Shaping a minibinder for a DUF3892 protein

A tryptophan sits in the last loop of the target, a DUF3892 domain-containing protein from the Bacteroidota/Chlorobiota group, and a helical minibinder of 64 residues is modelled against it. Every structure and binding verdict here comes from computation, not experiment.

Target: MAEYRISGVWKNSDGVITAYAFHTVTGPNKLTRAQKKTKAEAIATVELKGNHTITWLWNYKTSRFELGEKVTVVGTGNNKYLRSNPDNQLTDNLGHLINFDWIAP

Starting binder: QRFSPAARRVLRAILAYFGLSDDDDDDAAREYVVSTVESWLREFGDDPRVLIREARRRVRARLQ

Backbone model:
Amino acid sequence: MAEYRISGVWKNSDGVITAYAFHTVTGPNKLTRAQKKTKAEAIATVELKGNHTITWLWNYKTSRFELGEKVTVVGTGNNKYLRSNPDNQLTDNLGHLINFDWIAP
Amino acid sequence: QRFSPAARRVLRAILAYFGLSDDDDDDAAREYVVSTVESWLREFGDDPRVLIREARRRVRARLQ
């Protein structure tokens, strides 16, 4: 059983998310540095029974990160994807997280 | 010095990459990152290419 935060994403040239920046919670208010997980690795991590994954969102007013929303796996088989809960549409709502392509390719 | 949009993106990304939360135990590390970005702005100016280069270097060198 582990707790994770997702702070950002990597995208391909079409804007499709290819990887996610995961942080493991190691104690009260303590996170590891970002671990890059492919989409398949991220889905496996989030689906594992007992794991809890939440977005880690930058608040522009306070210049601090805040806990966001629970992340779940939606779909079946080869059509699985991650989304934060709840969302008003079928769009990928993790695309607004920090883009890591330029800093940690 | 107030941060430009480019400097804010760099600050946010570095803080995220290193998992630096807003709790008291991370305060010194966060202040160090802020002062580092401020020093880049003083030395190199507000040039997005230079800020990106310095941020990448910091990430590769492992802060700690």

Each mutant carries swaps in the binder and is compared with the working design, the best so far.

Q: What does R9E/D23V/V59A do to the starting binder?

A: The modelled interaction gets weaker. In helix 1, E9 hydrogen-bonds to target Y60, where R9 only grazed target W102. But loop residue 23 leaves target N29, and the shortened residue 59 in helix 3 no longer reaches target I103. These losses may outweigh the new bond.

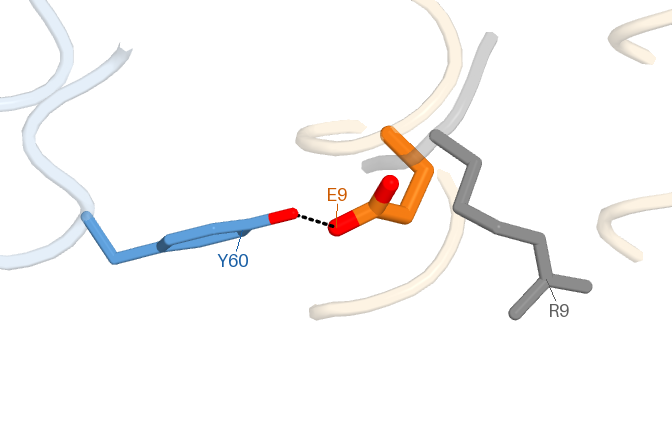
R9E beside target Y60, with the old side chain gray, the new one orange and target residues blue. These views use one predicted model apiece and draw its polar contacts as dashes; a bond that most other predictions lack is treated as absent in the text.

Q: How does R12K/L15G/R56M fare?

A: It is predicted to bind far worse, with no reliable placement. Binder R12 and L15 lay against target W58, and R56 hydrogen-bonded to the backbone of target W102. Glycine removes a hydrophobic side chain and can loosen a helix, but the blame cannot be divided.

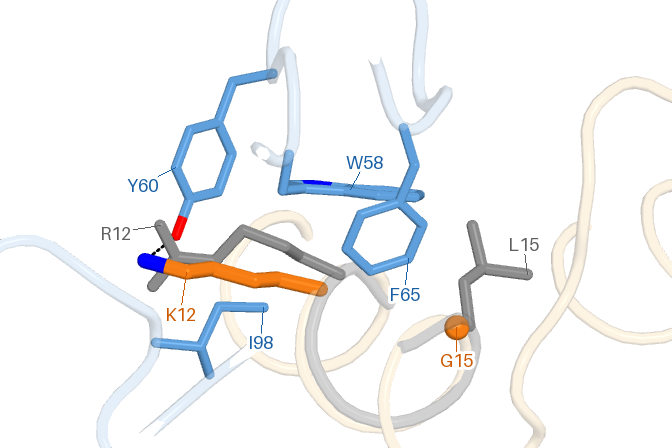
R12K/L15G with target W58, Y60, F65 and I98.

Q: What about R56Y alone, in helix 3?

A: It is predicted to be very damaging. Tyrosine still touches target I103 but loses arginine's packing and backbone hydrogen bond with target W102, and binder V10 and A13 also leave that tryptophan. A long, flexible hydrogen-bond donor seems to suit this loop better than a rigid ring.

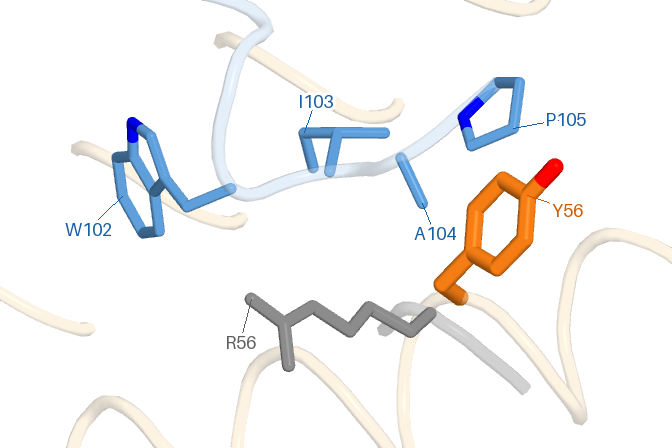
R56Y with target W102, I103, A104 and P105.

Q: And R9N/R12Q/R56Y?

A: This mutant comes out far behind in the prediction and has no dependable pose. It also replaces binder R12, which hydrogen-bonded to target Y60, but R56Y is costly enough alone to obscure the other swaps.

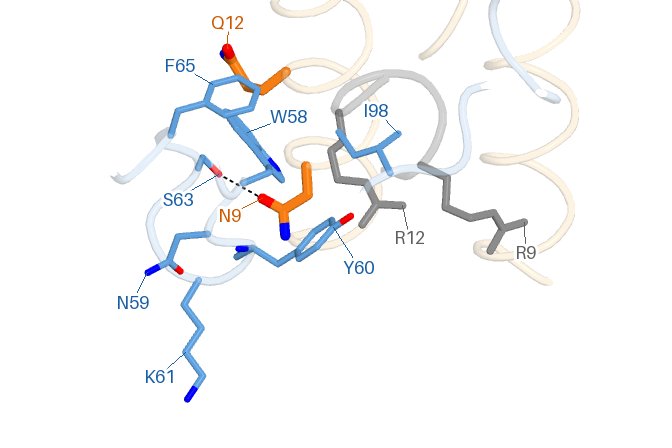
R9N/R12Q near target W58, Y60, F65 and I98.

Q: What follows from L15F/Y17D/F18Y, all in helix 1?

A: Predicted binding is severely impaired, and the pose becomes uncertain. The original residues met target W58, F100 and R33, respectively. Aspartate at 17 would put a charge against a nonpolar patch, one plausible cause among several.

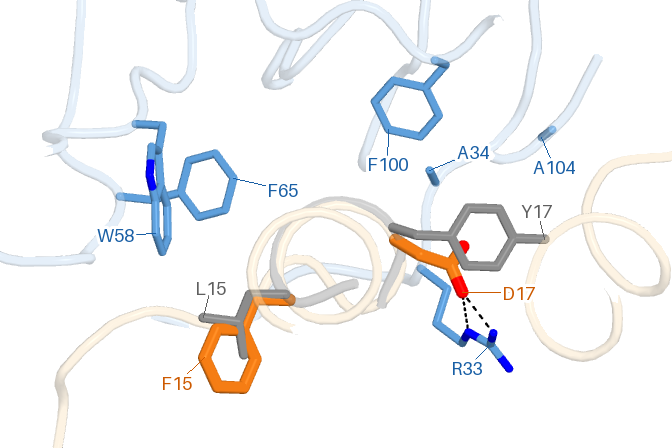
L15F/Y17D with target R33, A34, W58 and F100.

Q: How does S21G/D22A/R42A compare?

A: It is predicted to bind better and becomes the working design. In the binder's loop, S21 hydrogen-bonded to the backbone of target N29, whereas G21 pairs backbone to backbone with target F65. A22 gives up a salt bridge to target R64 and rests against target W56, while binder D27 takes over the bridge. Position 42, in helix 2, has no lasting contact either way. Smaller residues may let the loop settle against the target's strand, though no swap is tested alone.

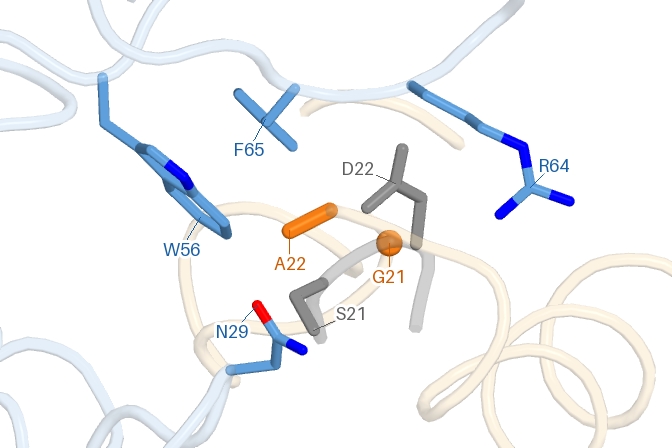
S21G/D22A with target N29, W56, R64 and F65.

Q: What happens with L20W/G21V/A22I in that loop?

A: The modelled interaction gets much weaker, leaving no trustworthy pose. All three side chains grow where the loop runs past target W56 and F65. Crowding, or the loss of glycine's backbone freedom, could be responsible.

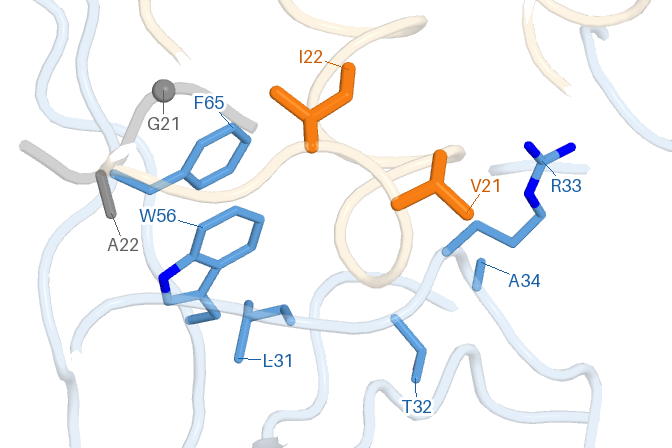
G21V/A22I laid onto the earlier pose, near target L31, T32, R33, W56 and F65.

Q: What is the effect of I52V/R56M/R62E in helix 3?

A: The combination is predicted to impair binding greatly. V52 still meets target W102, and E62 removes a positive charge near target R33 without forming a salt bridge. M56 keeps only its contact with target I103, and its side chain cannot donate arginine's hydrogen bond, echoing R56Y.

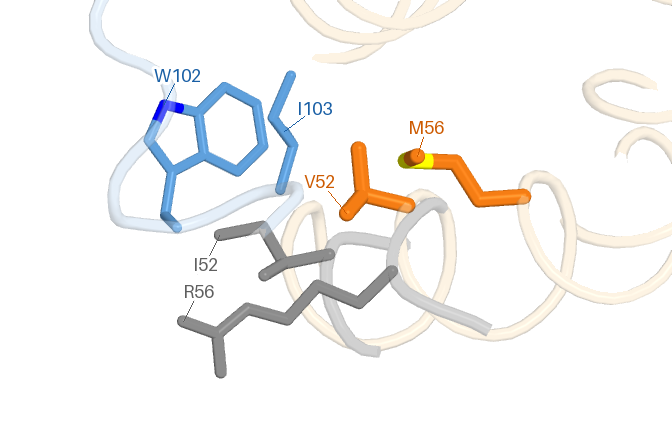
I52V/R56M with target W102 and I103, the old binder laid onto the new pose.

Q: What does R60E, in the same helix, do?

A: It is predicted to be advantageous and joins the working design. R60 had no stable partner, while E60 forms a salt bridge with target R33, so complementary charge is the likely benefit. Binder Y17 and I52 also gain contact with target I103, and R56 hydrogen-bonds to its backbone, although the bridge from binder D27 to target R64 disappears.

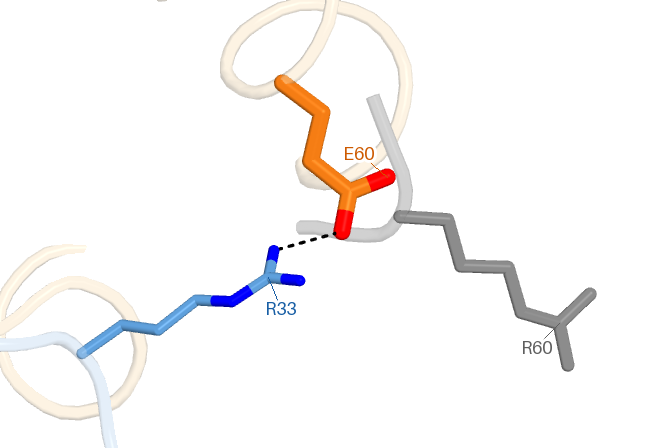
R60E with target R33, the old binder laid onto the new pose.

Q: How does the loop swap D23E turn out?

A: It comes out behind in the prediction. D23 sat near the like charge of target E66, and E23 gains a backbone hydrogen bond with target F65. That looks helpful, so the contacts do not explain the result.

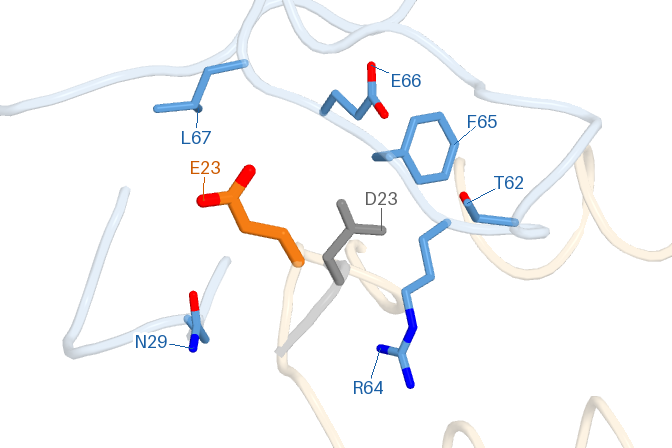
D23E with target N29, R64, F65 and E66.

Q: And D23E/S35A/I52L?

A: It is predicted to bind much worse. E23 again bonds to target F65, here while staying near target E66. Position 35 in helix 2 remains off the interface, and L52 touches target W102 and I103 just as I52 did. The size of the drop has no clear explanation in these contacts.

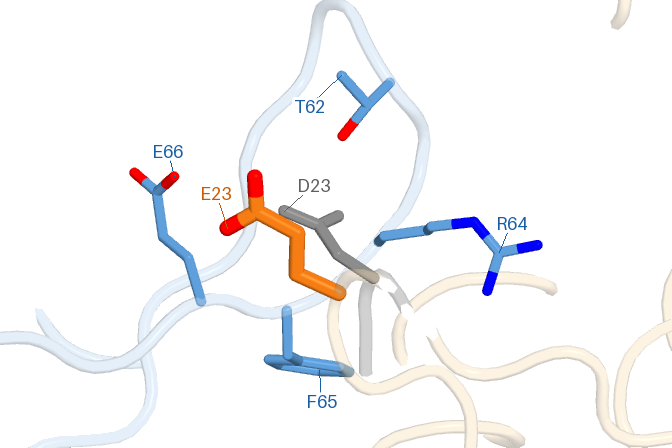
D23E with target T62, R64, F65 and E66.

Q: Where does R12K/Y17L/D24E land?

A: The mutant is predicted to impair binding. K12 preserves arginine's contacts with target W58, Y60 and I98. L17 keeps the backbone bond to target A34 but trades target R33 and A104 for F100. E24 loses the loop's hydrogen bond to target N29, and binder R56 loses its bond to target I103. The cost may lie in these losses.

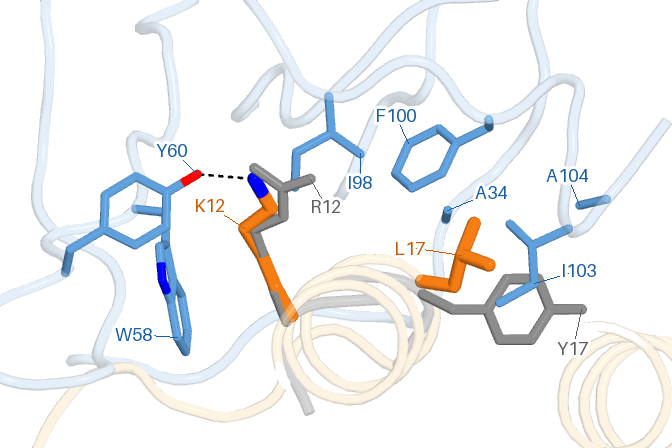
R12K/Y17L with target A34, W58, Y60, I98, F100 and I103.

Q: What comes of G19N/L20F/I52V?

A: It is predicted to be highly damaging, with no convincing pose. Binder G19, just after helix 1, is lightly ringed by target H23, L31, T32, R33 and W56, and L20 brushes target W56 and F65. Larger residues may not fit there.

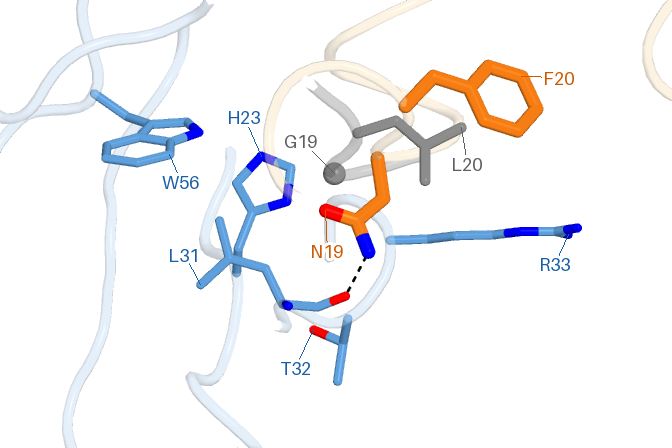
G19N/L20F with target H23, L31, T32, R33 and W56.

Q: What about G19Q by itself?

A: The modelled interaction gets far weaker, and the binder again finds no settled position. Glycine's sparse contacts understate its role: it probably fits a tight space, or permits a turn that other residues resist.

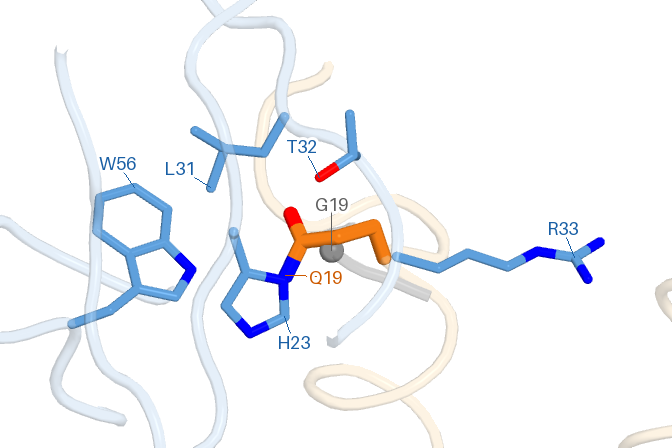
G19Q with target H23, L31, T32, R33 and W56.

Q: How does L11F fare in helix 1?

A: It falls far behind in the prediction. Leucine and phenylalanine both lie against target W58, so the contacts offer no explanation, and matching one aromatic ring with another guarantees nothing.

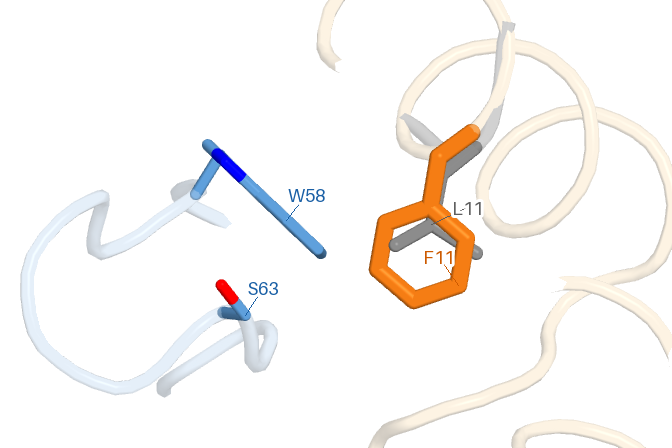
L11F with target W58 and S63.

Q: What does A16V do in that helix?

A: Predicted binding is much worse, and no pose is credible. A16 nestles against target F65 and F100 while its backbone hydrogen-bonds to target H23. Valine's two extra methyl groups probably prevent so close an approach.

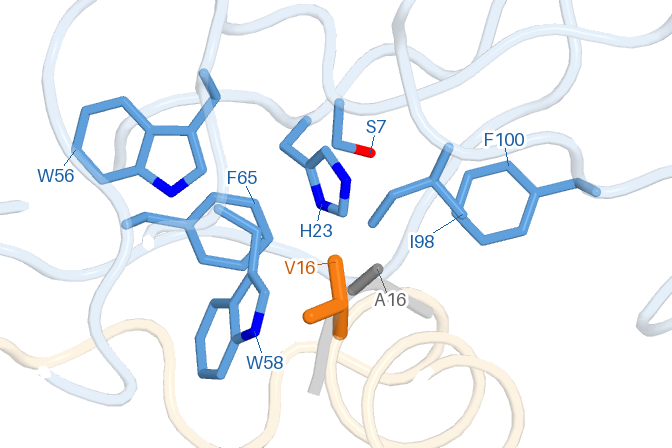
A16V with target H23, W56, W58, F65 and F100.

Q: And its neighbour, with Y17I?

A: This swap is predicted to be severely damaging and leaves the placement unresolved. Y17 spans target R33, I103 and A104, with a backbone bond to target A34. Isoleucine lacks the ring's reach and branches beside the backbone, which might explain why leucine here kept a pose and isoleucine does not.

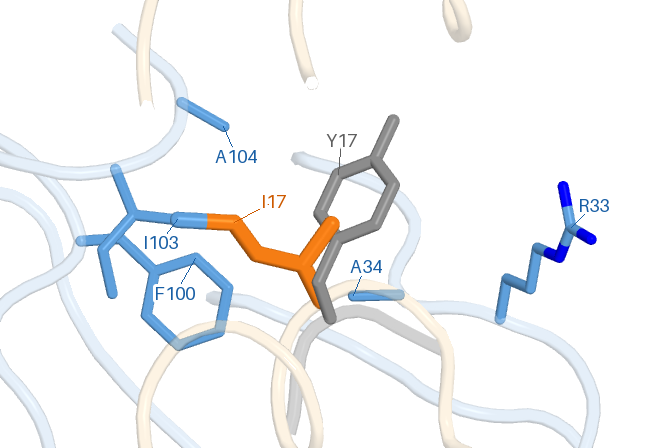
Y17I with target R33, A34, F100, I103 and A104.

The best design overall carries S21G/D22A/R42A/R60E. It is predicted to bind far better than the start, and its modelled interface is confident.

Final binder: QRFSPAARRVLRAILAYFGLGADDDDDAAREYVVSTVESWLAEFGDDPRVLIREARRRVEARLQ

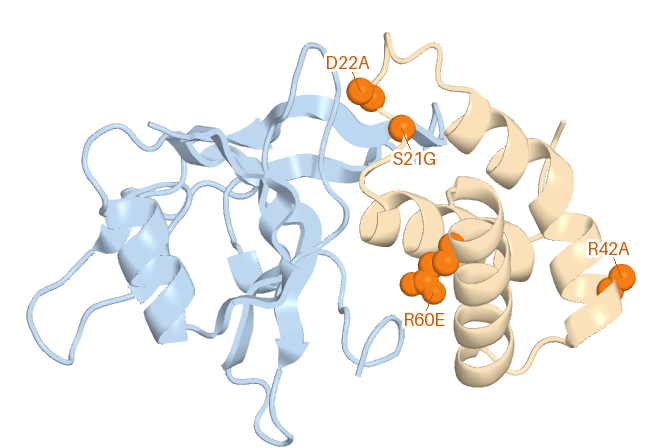
The final complex, with the target pale blue, the binder pale orange and side chains that differ from the start as orange spheres.

What does this target want? The predictions favor a close-fitting first helix, with leucines at 11 and 15 against target W58, a long basic residue at 12 reaching target Y60, alanine at 16 against target F65 and F100, and tyrosine at 17. They favor glycine at 19 and a loop with small residues at 21 and 22, whose backbone bonds to target F65 and R64. In helix 3, they favor keeping isoleucine at 52 against target W102 and I103, arginine at 56 to bond with that loop's backbone, and glutamate at 60 opposite target R33.

They disfavor added bulk at binder positions 11, 16 and 19, replacing Y17 or R56, and lengthening D23. Several of those swaps look conservative, yet each comes with weaker predicted binding.